The target is a MarR family DNA-binding transcriptional regulator from Pseudonocardiaceae, possibly one domain of it: MPSKPEDDEIVSWWGLVIEGYLATQDKLMSEIAERFGLAPATFDILLRLIRTSEHRMPMTQLAREAALSSGGFTKVADRMVAADLICRVPSPDDRRVTFAELTTHGTEVAEKAREACAEILRRIVLAPLGPSASTALADAMRALRAANSE

The starting design is a 73-residue minibinder: SSSFPFGYTYEGYQEFAREAREAIRREGANTAADLIRVIEELAEEYEEAGDDNAWSYAWYLGKFALLEHNFFR

Structure prediction before any mutation:
């Protein structure tokens, strides 16, 4: 290996991470749309909720994780409520906190979407990279999240 | 009828994304705040026209546009 990478090389490494992620995510979302008619925001929120122990999450936390204004996030959440995927539940511990919680229908959809997601990712991530490279990628991203979350 | 209520299509997103990118270029938007503002203004137009998926297009494009325009354009 070189004794140190050039500045252009380091910048290009990060460009490849972004391009690889966006191409993979785009293919995943295209297939989810074909199978379920689910938009990326809806799919992401359902997956976040199904992965919690109580299938719920503070609305403010979901809003912070969106690339939208708070008003824009509310529009997405309102559509999900109208579709009976989530409901708003006040926290018994803090009246200022409202949870987004999966409905029974929302849980069913989220479970099917998670299964499809895993099937698709096995084909578009695990197969082209192999298990060793896939694990190394996950470990690297976990380390970056830990180092840069503050 | 679909088993899910949204009726989202990837082609609908692609049309929105093309129009949003044209608006971004036309206005000369090149900050994160200006990119999001232009995208959300288009989402309002689509919603007023009856497209129930307008804000989902905006959500997805917002992530994509921020990565592309701010780091590697």
């Amino acid at each position: 290996m070189p004794s140190k990478p050039e500045d252009d090389e380091i910048v290009s490494w990060w460009g490849l991470v972004i391009e690889g992620y966006l191409a993979t995510q785009d293919k995943l979302m295209s297939e989810i749309a074909e199978r379920f008619g689910l938009a990326p925001a809806t799919f992401d929120i359902l997956l976040r909720l199904i992965r919690t122990s109580e299938h719920r999450m503070p609305m403010t936390q979901l809003a912070r994780e969106a690339a939208l204004s708070s008003g824009g996030f509310t529009k997405v959440a309102d559509r999900m409520v109208a579709a009976d995927l989530i409901c708003r539940v006040p926290s018994p511990d803090d009246r200022r906190v409202t949870f987004a919680e999966l409905t029974t229908h929302g849980t069913e959809v989220a479970e099917k979407a998670r299964e499809a997601c895993a099937e698709i990712l096995r084909r578009i991530v695990l197969a082209p990279l192999g298990p060793s490279a896939s694990t190394a990628l996950a470990d690297a991203m976990r380390a970056l999240r830990a180092a840069n979350s503050e | 009828s679909s088993s899910f209520p949204f009726g989202y299509t990837y082609e609908g997103y692609q049309e929105f994304a093309r129009e949003a990118r044209e608006a971004i270029r036309r206005e000369g938007a090149n900050t994160a705040a200006d990119l999001i503002r232009v995208i959300e203004e288009l989402a309002e137009e689509y919603e007023e026209a009856g497209d129930d998926n307008a804000w989902s297009y905006a959500w997805y494009l917002g992530k994509f546009a921020l990565l592309e325009h701010n780091f590697f354009r």

The site includes a helical face carrying target I18, L22 and D26, a loop from target G37 to A39, and a second loop around target L68 that leads into a helix bearing target K75 and R79. The binder meets it with three helices and its loops. Below, swaps and unlabelled residues belong to the binder, and the baseline is the best design so far. All structures are modelled, and their binding effects are computed rather than measured.

## Design 1: F6Y and F64R

Together, F6Y and F64R bring a large predicted improvement, and both enter the baseline. On helix 3, F64 lies against target L22. R64 keeps that contact and adds a salt bridge to target D26, a natural role for a side chain with a hydrocarbon stem and a positive tip.

In the opening loop, F6 meets target T42, R79, M80 and L85, whereas Y6 meets target R79 and A83. Elsewhere, W59 gains target V76, and K63 hydrogen bonds to the backbone of target E65. The salt bridge is an appealing explanation, but neither swap is tested alone.

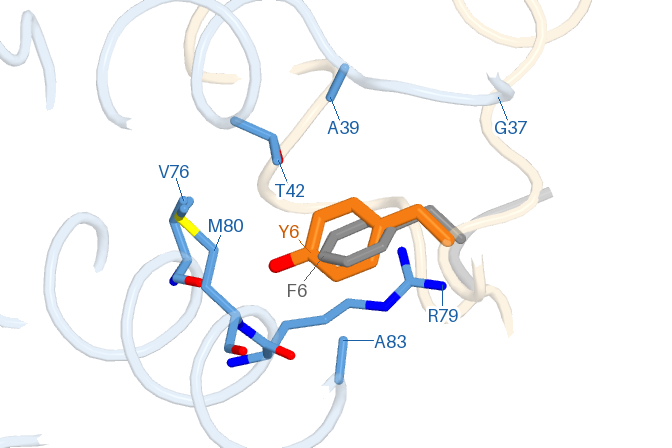
F6Y near target T42, R79, M80 and A83, with the old side chain in gray, the new one in orange and target residues in blue. The close-ups each come from a single predicted structure, whose polar contacts are dashed; the text counts only contacts that most of the models share.

## Design 2: Y10R

Here Y10R lowers predicted binding. On helix 1, Y10 rests against target S30, which arginine only grazes. Although F71 picks up target V11, the result suggests that a flat ring suits position 10 better than a flexible, charged chain. Y10 stays.

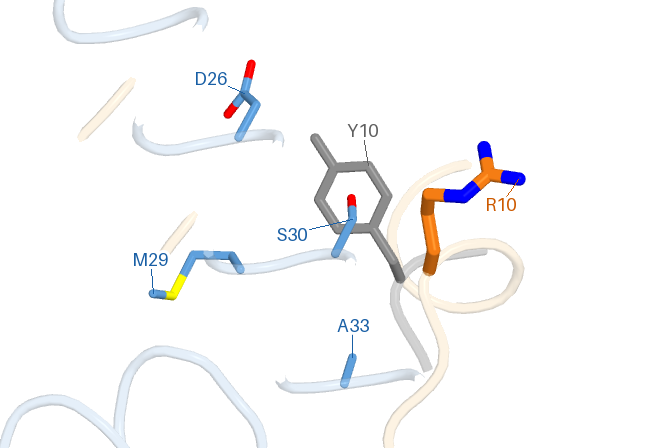
Y10R beside target D26, M29, S30 and A33.

## Design 3: F4S

Carrying F4S, the binder is expected to hold the target about as well as the baseline does. F4, in the opening loop, touches target L38, while serine finds no lasting partner. Meanwhile L66 gains target A67 and F71 gains target V11, so the lost contact may be either minor or offset. The swap is not kept.

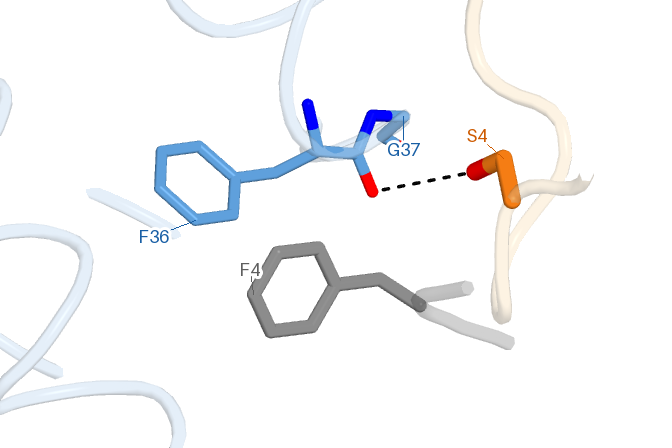
F4S near target F36 and G37, with the old binder laid onto the new pose.

## Design 4: Y8I

Predicted affinity with Y8I shows a steep decline from the baseline. The loop residue Y8 nestles among target A33, L38, A39 and P40, and its backbone hydrogen bonds to that of target G37. The variant cannot be placed reliably, so its contacts are unknown. A short, branched isoleucine may be unable to cover the surface that the ring spans. Y8 stays.

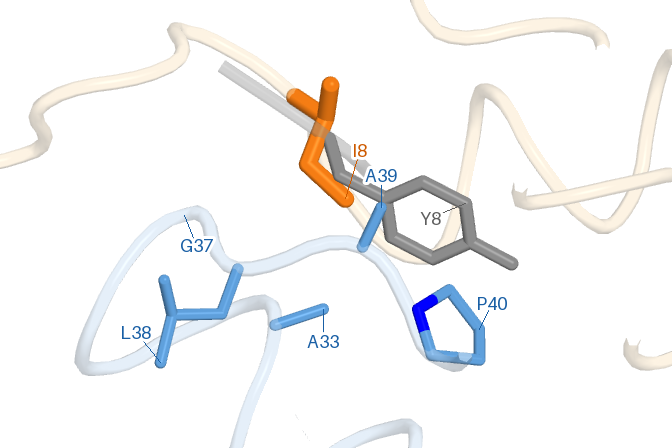
Y8I beside target A33 and G37 through P40.

## Design 5: Y8R and R64K

The Y8R and R64K swaps compromise predicted affinity, and neither is kept. R8 holds none of tyrosine's contacts, although T9 now meets target G37 and A39, and N53 also reaches target A39. K64 preserves both the contact with target L22 and the salt bridge to target D26. That makes position 8 the likelier source of the loss, though the pairing leaves this unproven.

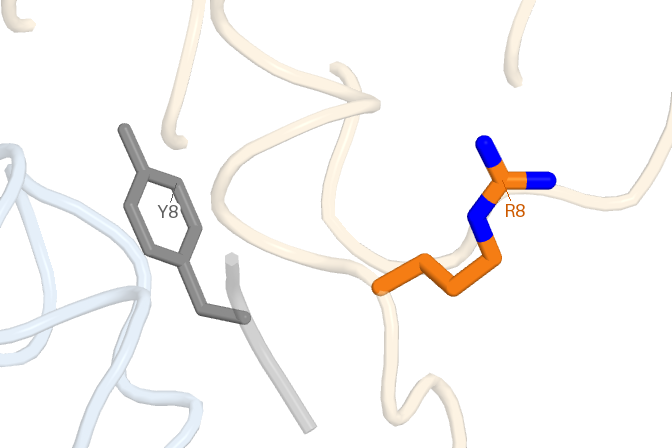
Y8R, with the old binder laid onto the new pose and no target residue close enough to draw.

## Design 6: Y10F and Y60V

Y10F with Y60V amounts to a predicted setback, and the baseline stands. F10 touches target S30 just as tyrosine does. On helix 3, however, Y60 lies against target Q25, M29 and P40 and hydrogen bonds to target D26, while V60 reaches only target P40.

Further off, I36 loses target A67 as L66 gains it, Y6 meets target F36, and K63 forms a salt bridge with target D44. The smaller side chain at position 60 looks costly, but this design alone cannot separate the swaps.

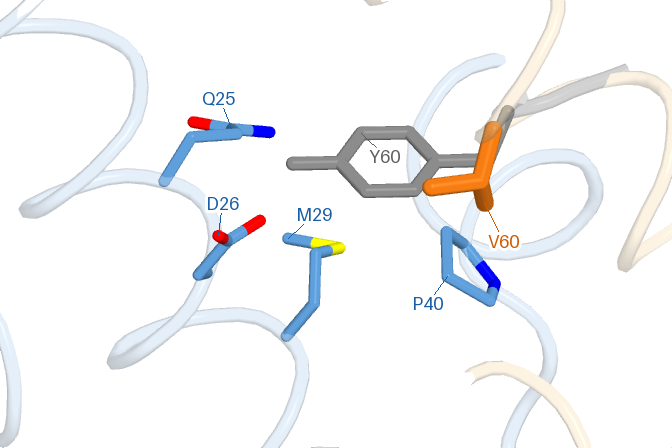
Y60V in the paired design, with target Q25, D26, M29 and P40.

## Design 7: Y60V

On its own, Y60V lowers predicted binding and is set aside. Valine again keeps target P40 and gives up target Q25, D26 and M29, and the salt bridge from K63 to target D44 again fails to compensate. This swap is therefore enough to cause a loss without Y10F, probably because the site rewards tyrosine's reach and its hydrogen bond.

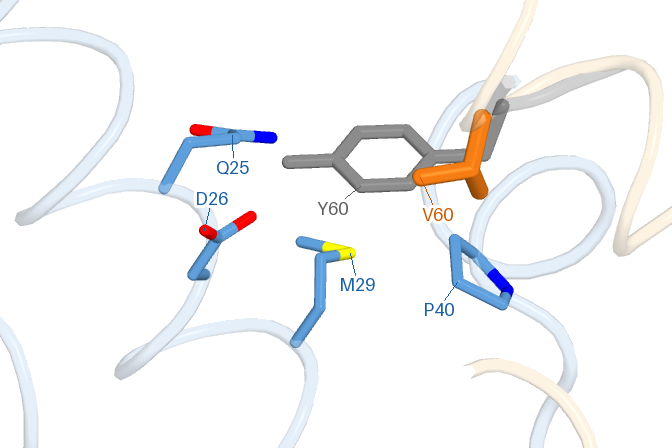
Y60V alone, with target Q25, D26, M29 and P40.

## Design 8: Y10W

Carrying Y10W, the binder forms a stronger modelled interaction than the baseline, and the swap is carried forward. Where tyrosine meets only target S30, tryptophan spreads across target D26, M29 and S30. F71 also gains target V11, while W59 loses target I45. The broader ring plausibly covers more of the target helix, which fits the poorer showing of arginine here.

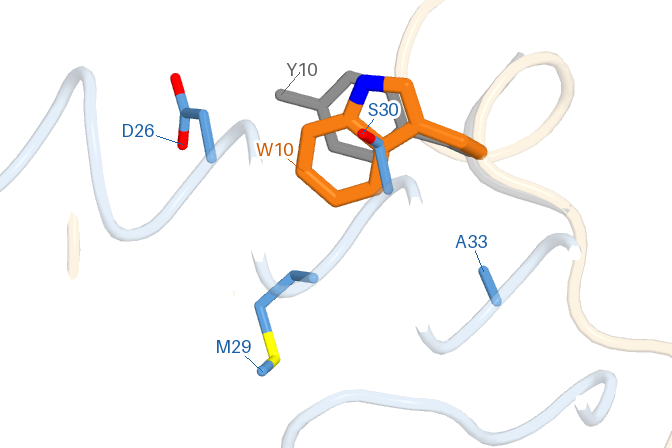
Y10W beside target D26, M29, S30 and A33.

## Design 9: F4S alongside W10

Computed affinity with F4S shows no real departure from the updated baseline. F4 now only brushes target F36, and S4 makes a backbone hydrogen bond to target R79. A neutral result in two backgrounds suggests that this ring contributes little. The baseline keeps F4.

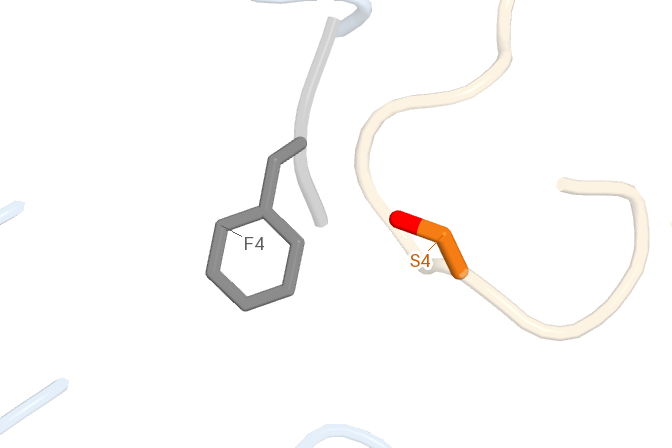
F4S, with the old binder overlaid on the new pose and no target residue within drawing distance.

## Design 10: S56N

The S56N swap boosts predicted affinity and joins the baseline. On helix 3, serine sits at the edge of contact with target A39, V76 and R79. Asparagine settles against target A39, so its extra length may close a small gap while keeping the position polar.

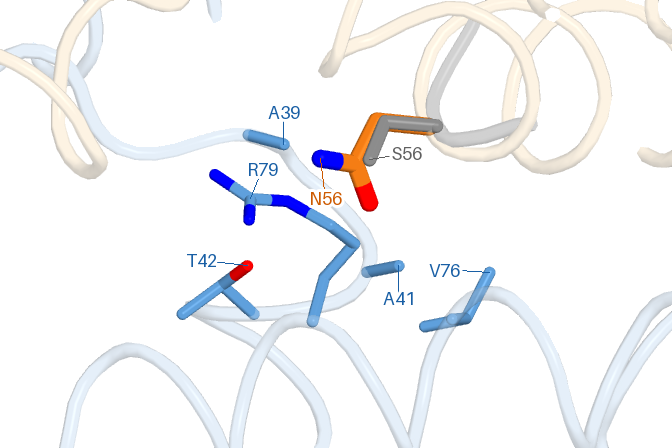
S56N among target A39, A41, T42, V76 and R79.

## Design 11: D52Q and N56Y

D52Q with N56Y comes out as a neutral change in predicted binding. In the loop before helix 3, D52 makes a backbone hydrogen bond to target R79, and Q52 both hydrogen bonds to that arginine and lies against it. Y56 keeps target A39 and adds target V76 and R79. The added contacts bring no net gain, for reasons they do not reveal, and neither swap is kept.

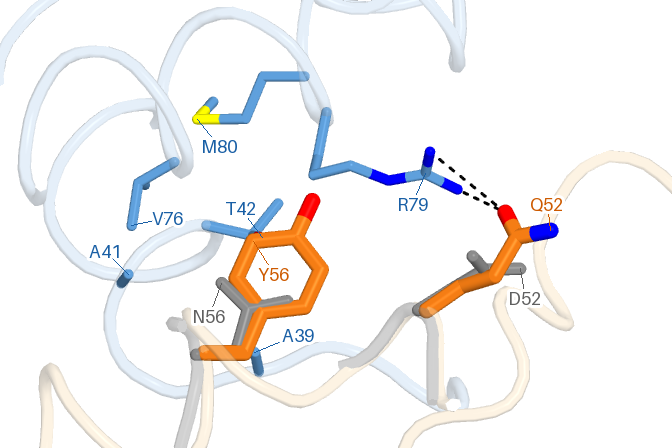
N56Y and D52Q near target A39, T42, V76, R79 and M80.

## Design 12: P5E

Here P5E keeps predicted binding steady. In the baseline's opening loop, P5 has no consistent partner, and glutamate only skims target F36 and H105. Such glancing contacts seem too slight to matter, and P5 stays.

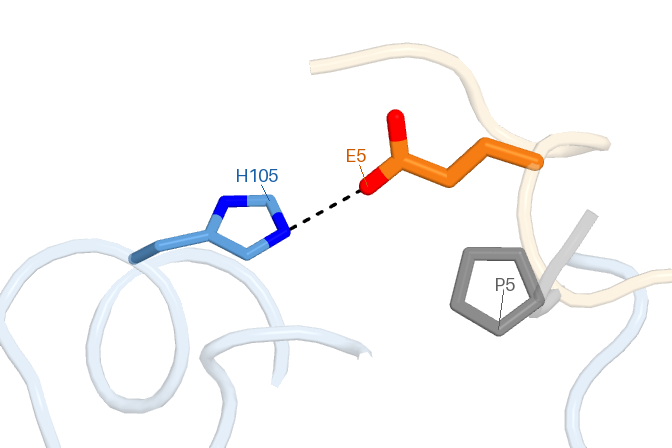
P5E near target H105, with the old binder laid onto the new pose.

## Design 13: E15R

Carrying E15R, the binder roughly matches the baseline in predicted strength. Neither side chain engages the target from this spot on helix 1, which probably explains why even a charge reversal has little effect. E15 stays.

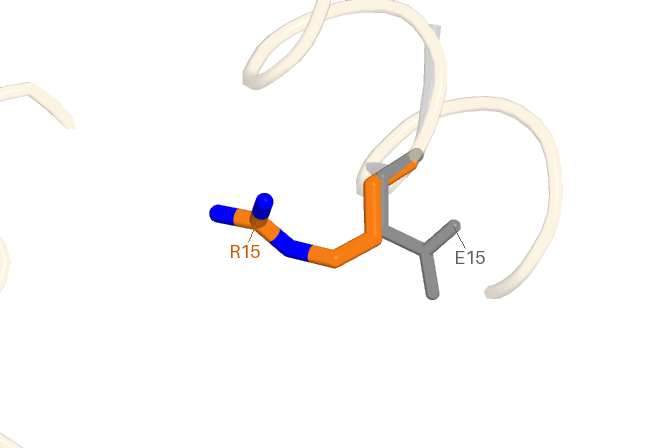
E15R, with no target residue near enough to draw.

## Design 14: F71M

Predicted affinity with F71M stays about level with the baseline. Near the end of helix 3, F71 covers target V11, W14, G15 and I18, whereas methionine meets only target I18. F72 also loses target I18 and E19, and R64 sits less closely against target D26. The contacts do not explain why these losses cost so little. F71 stays.

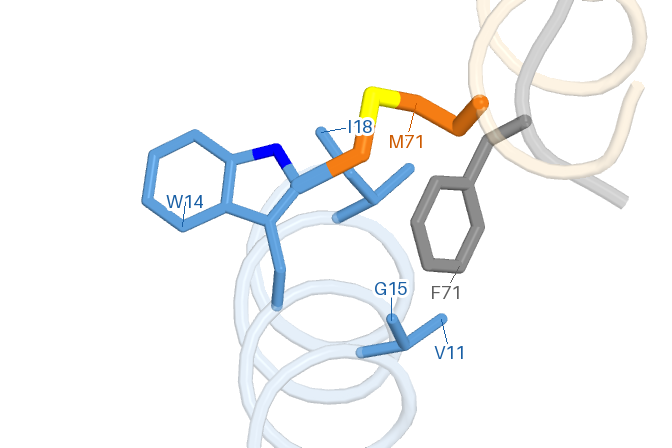
F71M beside target V11, W14, G15 and I18.

## Design 15: W55R

The W55R swap severely compromises predicted affinity and is dropped. On helix 3, W55 lies over target G72 and K75, where glycine's lack of a side chain leaves room for a broad ring. No dependable pose emerges for the variant, so any explanation is tentative. Arginine may lose that flat fit while bringing a positive charge close to target K75.

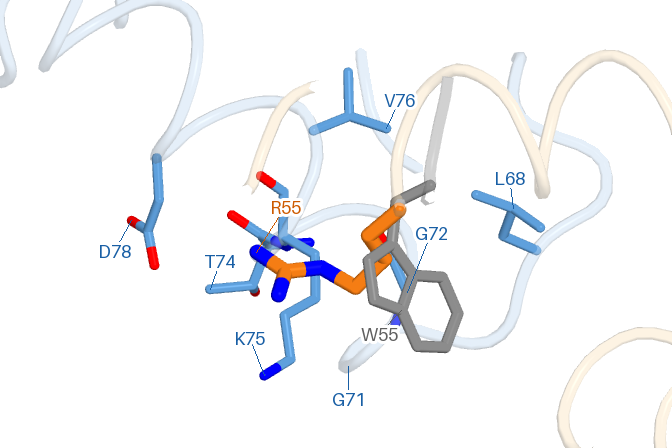
W55R near target L68, G72, K75 and V76, with the variant laid onto the earlier design's pose.

## Design 16: E40F and A58W

E40F with A58W is a predicted setback, and neither is kept. On helix 2, E40 touches target L68 and hydrogen bonds to both the backbone and side chain of target S69. Phenylalanine cannot make those bonds and finds no stable contact.

On helix 3, A58 scarcely reaches target L68, while W58 covers target L68 and G72. K63 also gains target L68, but I36 loses target A67, W55 loses target G72, and W59 loses target V76. Lost hydrogen bonds, crowding by the new tryptophan, or both could account for the decline.

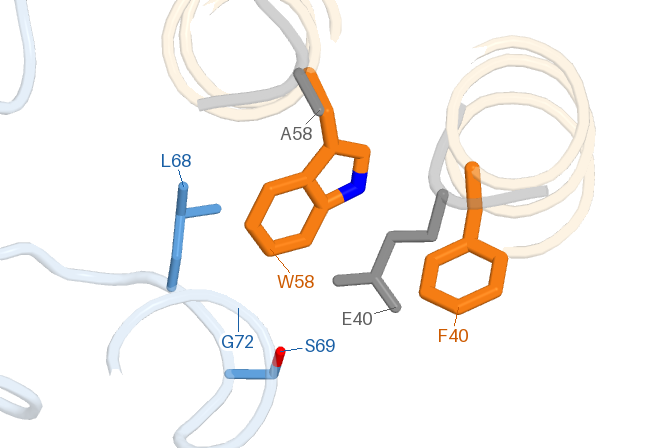
A58W and E40F near target L68, S69 and G72.

## The resulting binder and what the target favors

The best design carries F6Y, Y10W, S56N and F64R, and is predicted to bind far better than the start, with a confidently modelled interface.

Its sequence is: SSSFPYGYTWEGYQEFAREAREAIRREGANTAADLIRVIEELAEEYEEAGDDNAWNYAWYLGKRALLEHNFFR

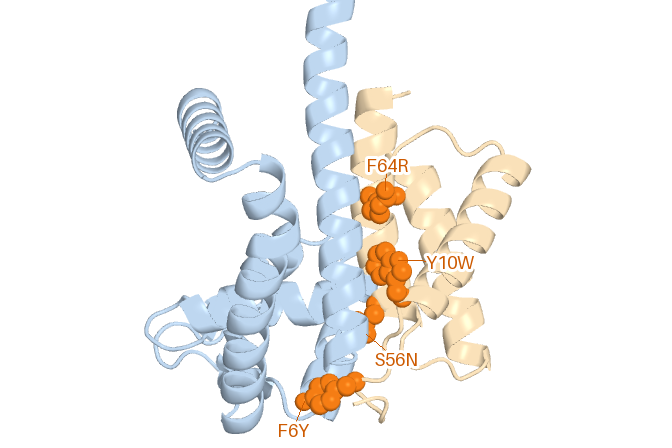
The final complex, with the target in pale blue, the binder in pale orange and side chains that differ from the start as orange spheres.

The predictions favor large aromatic side chains at several anchors: Y8 on target L38 through P40, W10 across target D26, M29 and S30, W55 over target G72 and K75, and Y60 spanning target D26, M29 and P40. W59 and L67 also make broad contacts, though neither is varied. At position 56, asparagine against target A39 does better than serine.

Polar contacts surround these rings. A long, positive side chain at position 64 suits target L22 and D26, although the gain with R64 cannot be separated from Y6, which ends up hydrogen bonded to target H105. The bonds from E40 to target S69 look worth preserving, again on the evidence of paired swaps.

Positions 4, 5, 15 and 71 tolerate the swaps tried. The predictions argue against trading the anchoring rings for shorter branched residues, as at 8 and 60, or for arginine, as at 10 and 55 and probably 8, and against adding bulky rings at 40 and 58 together.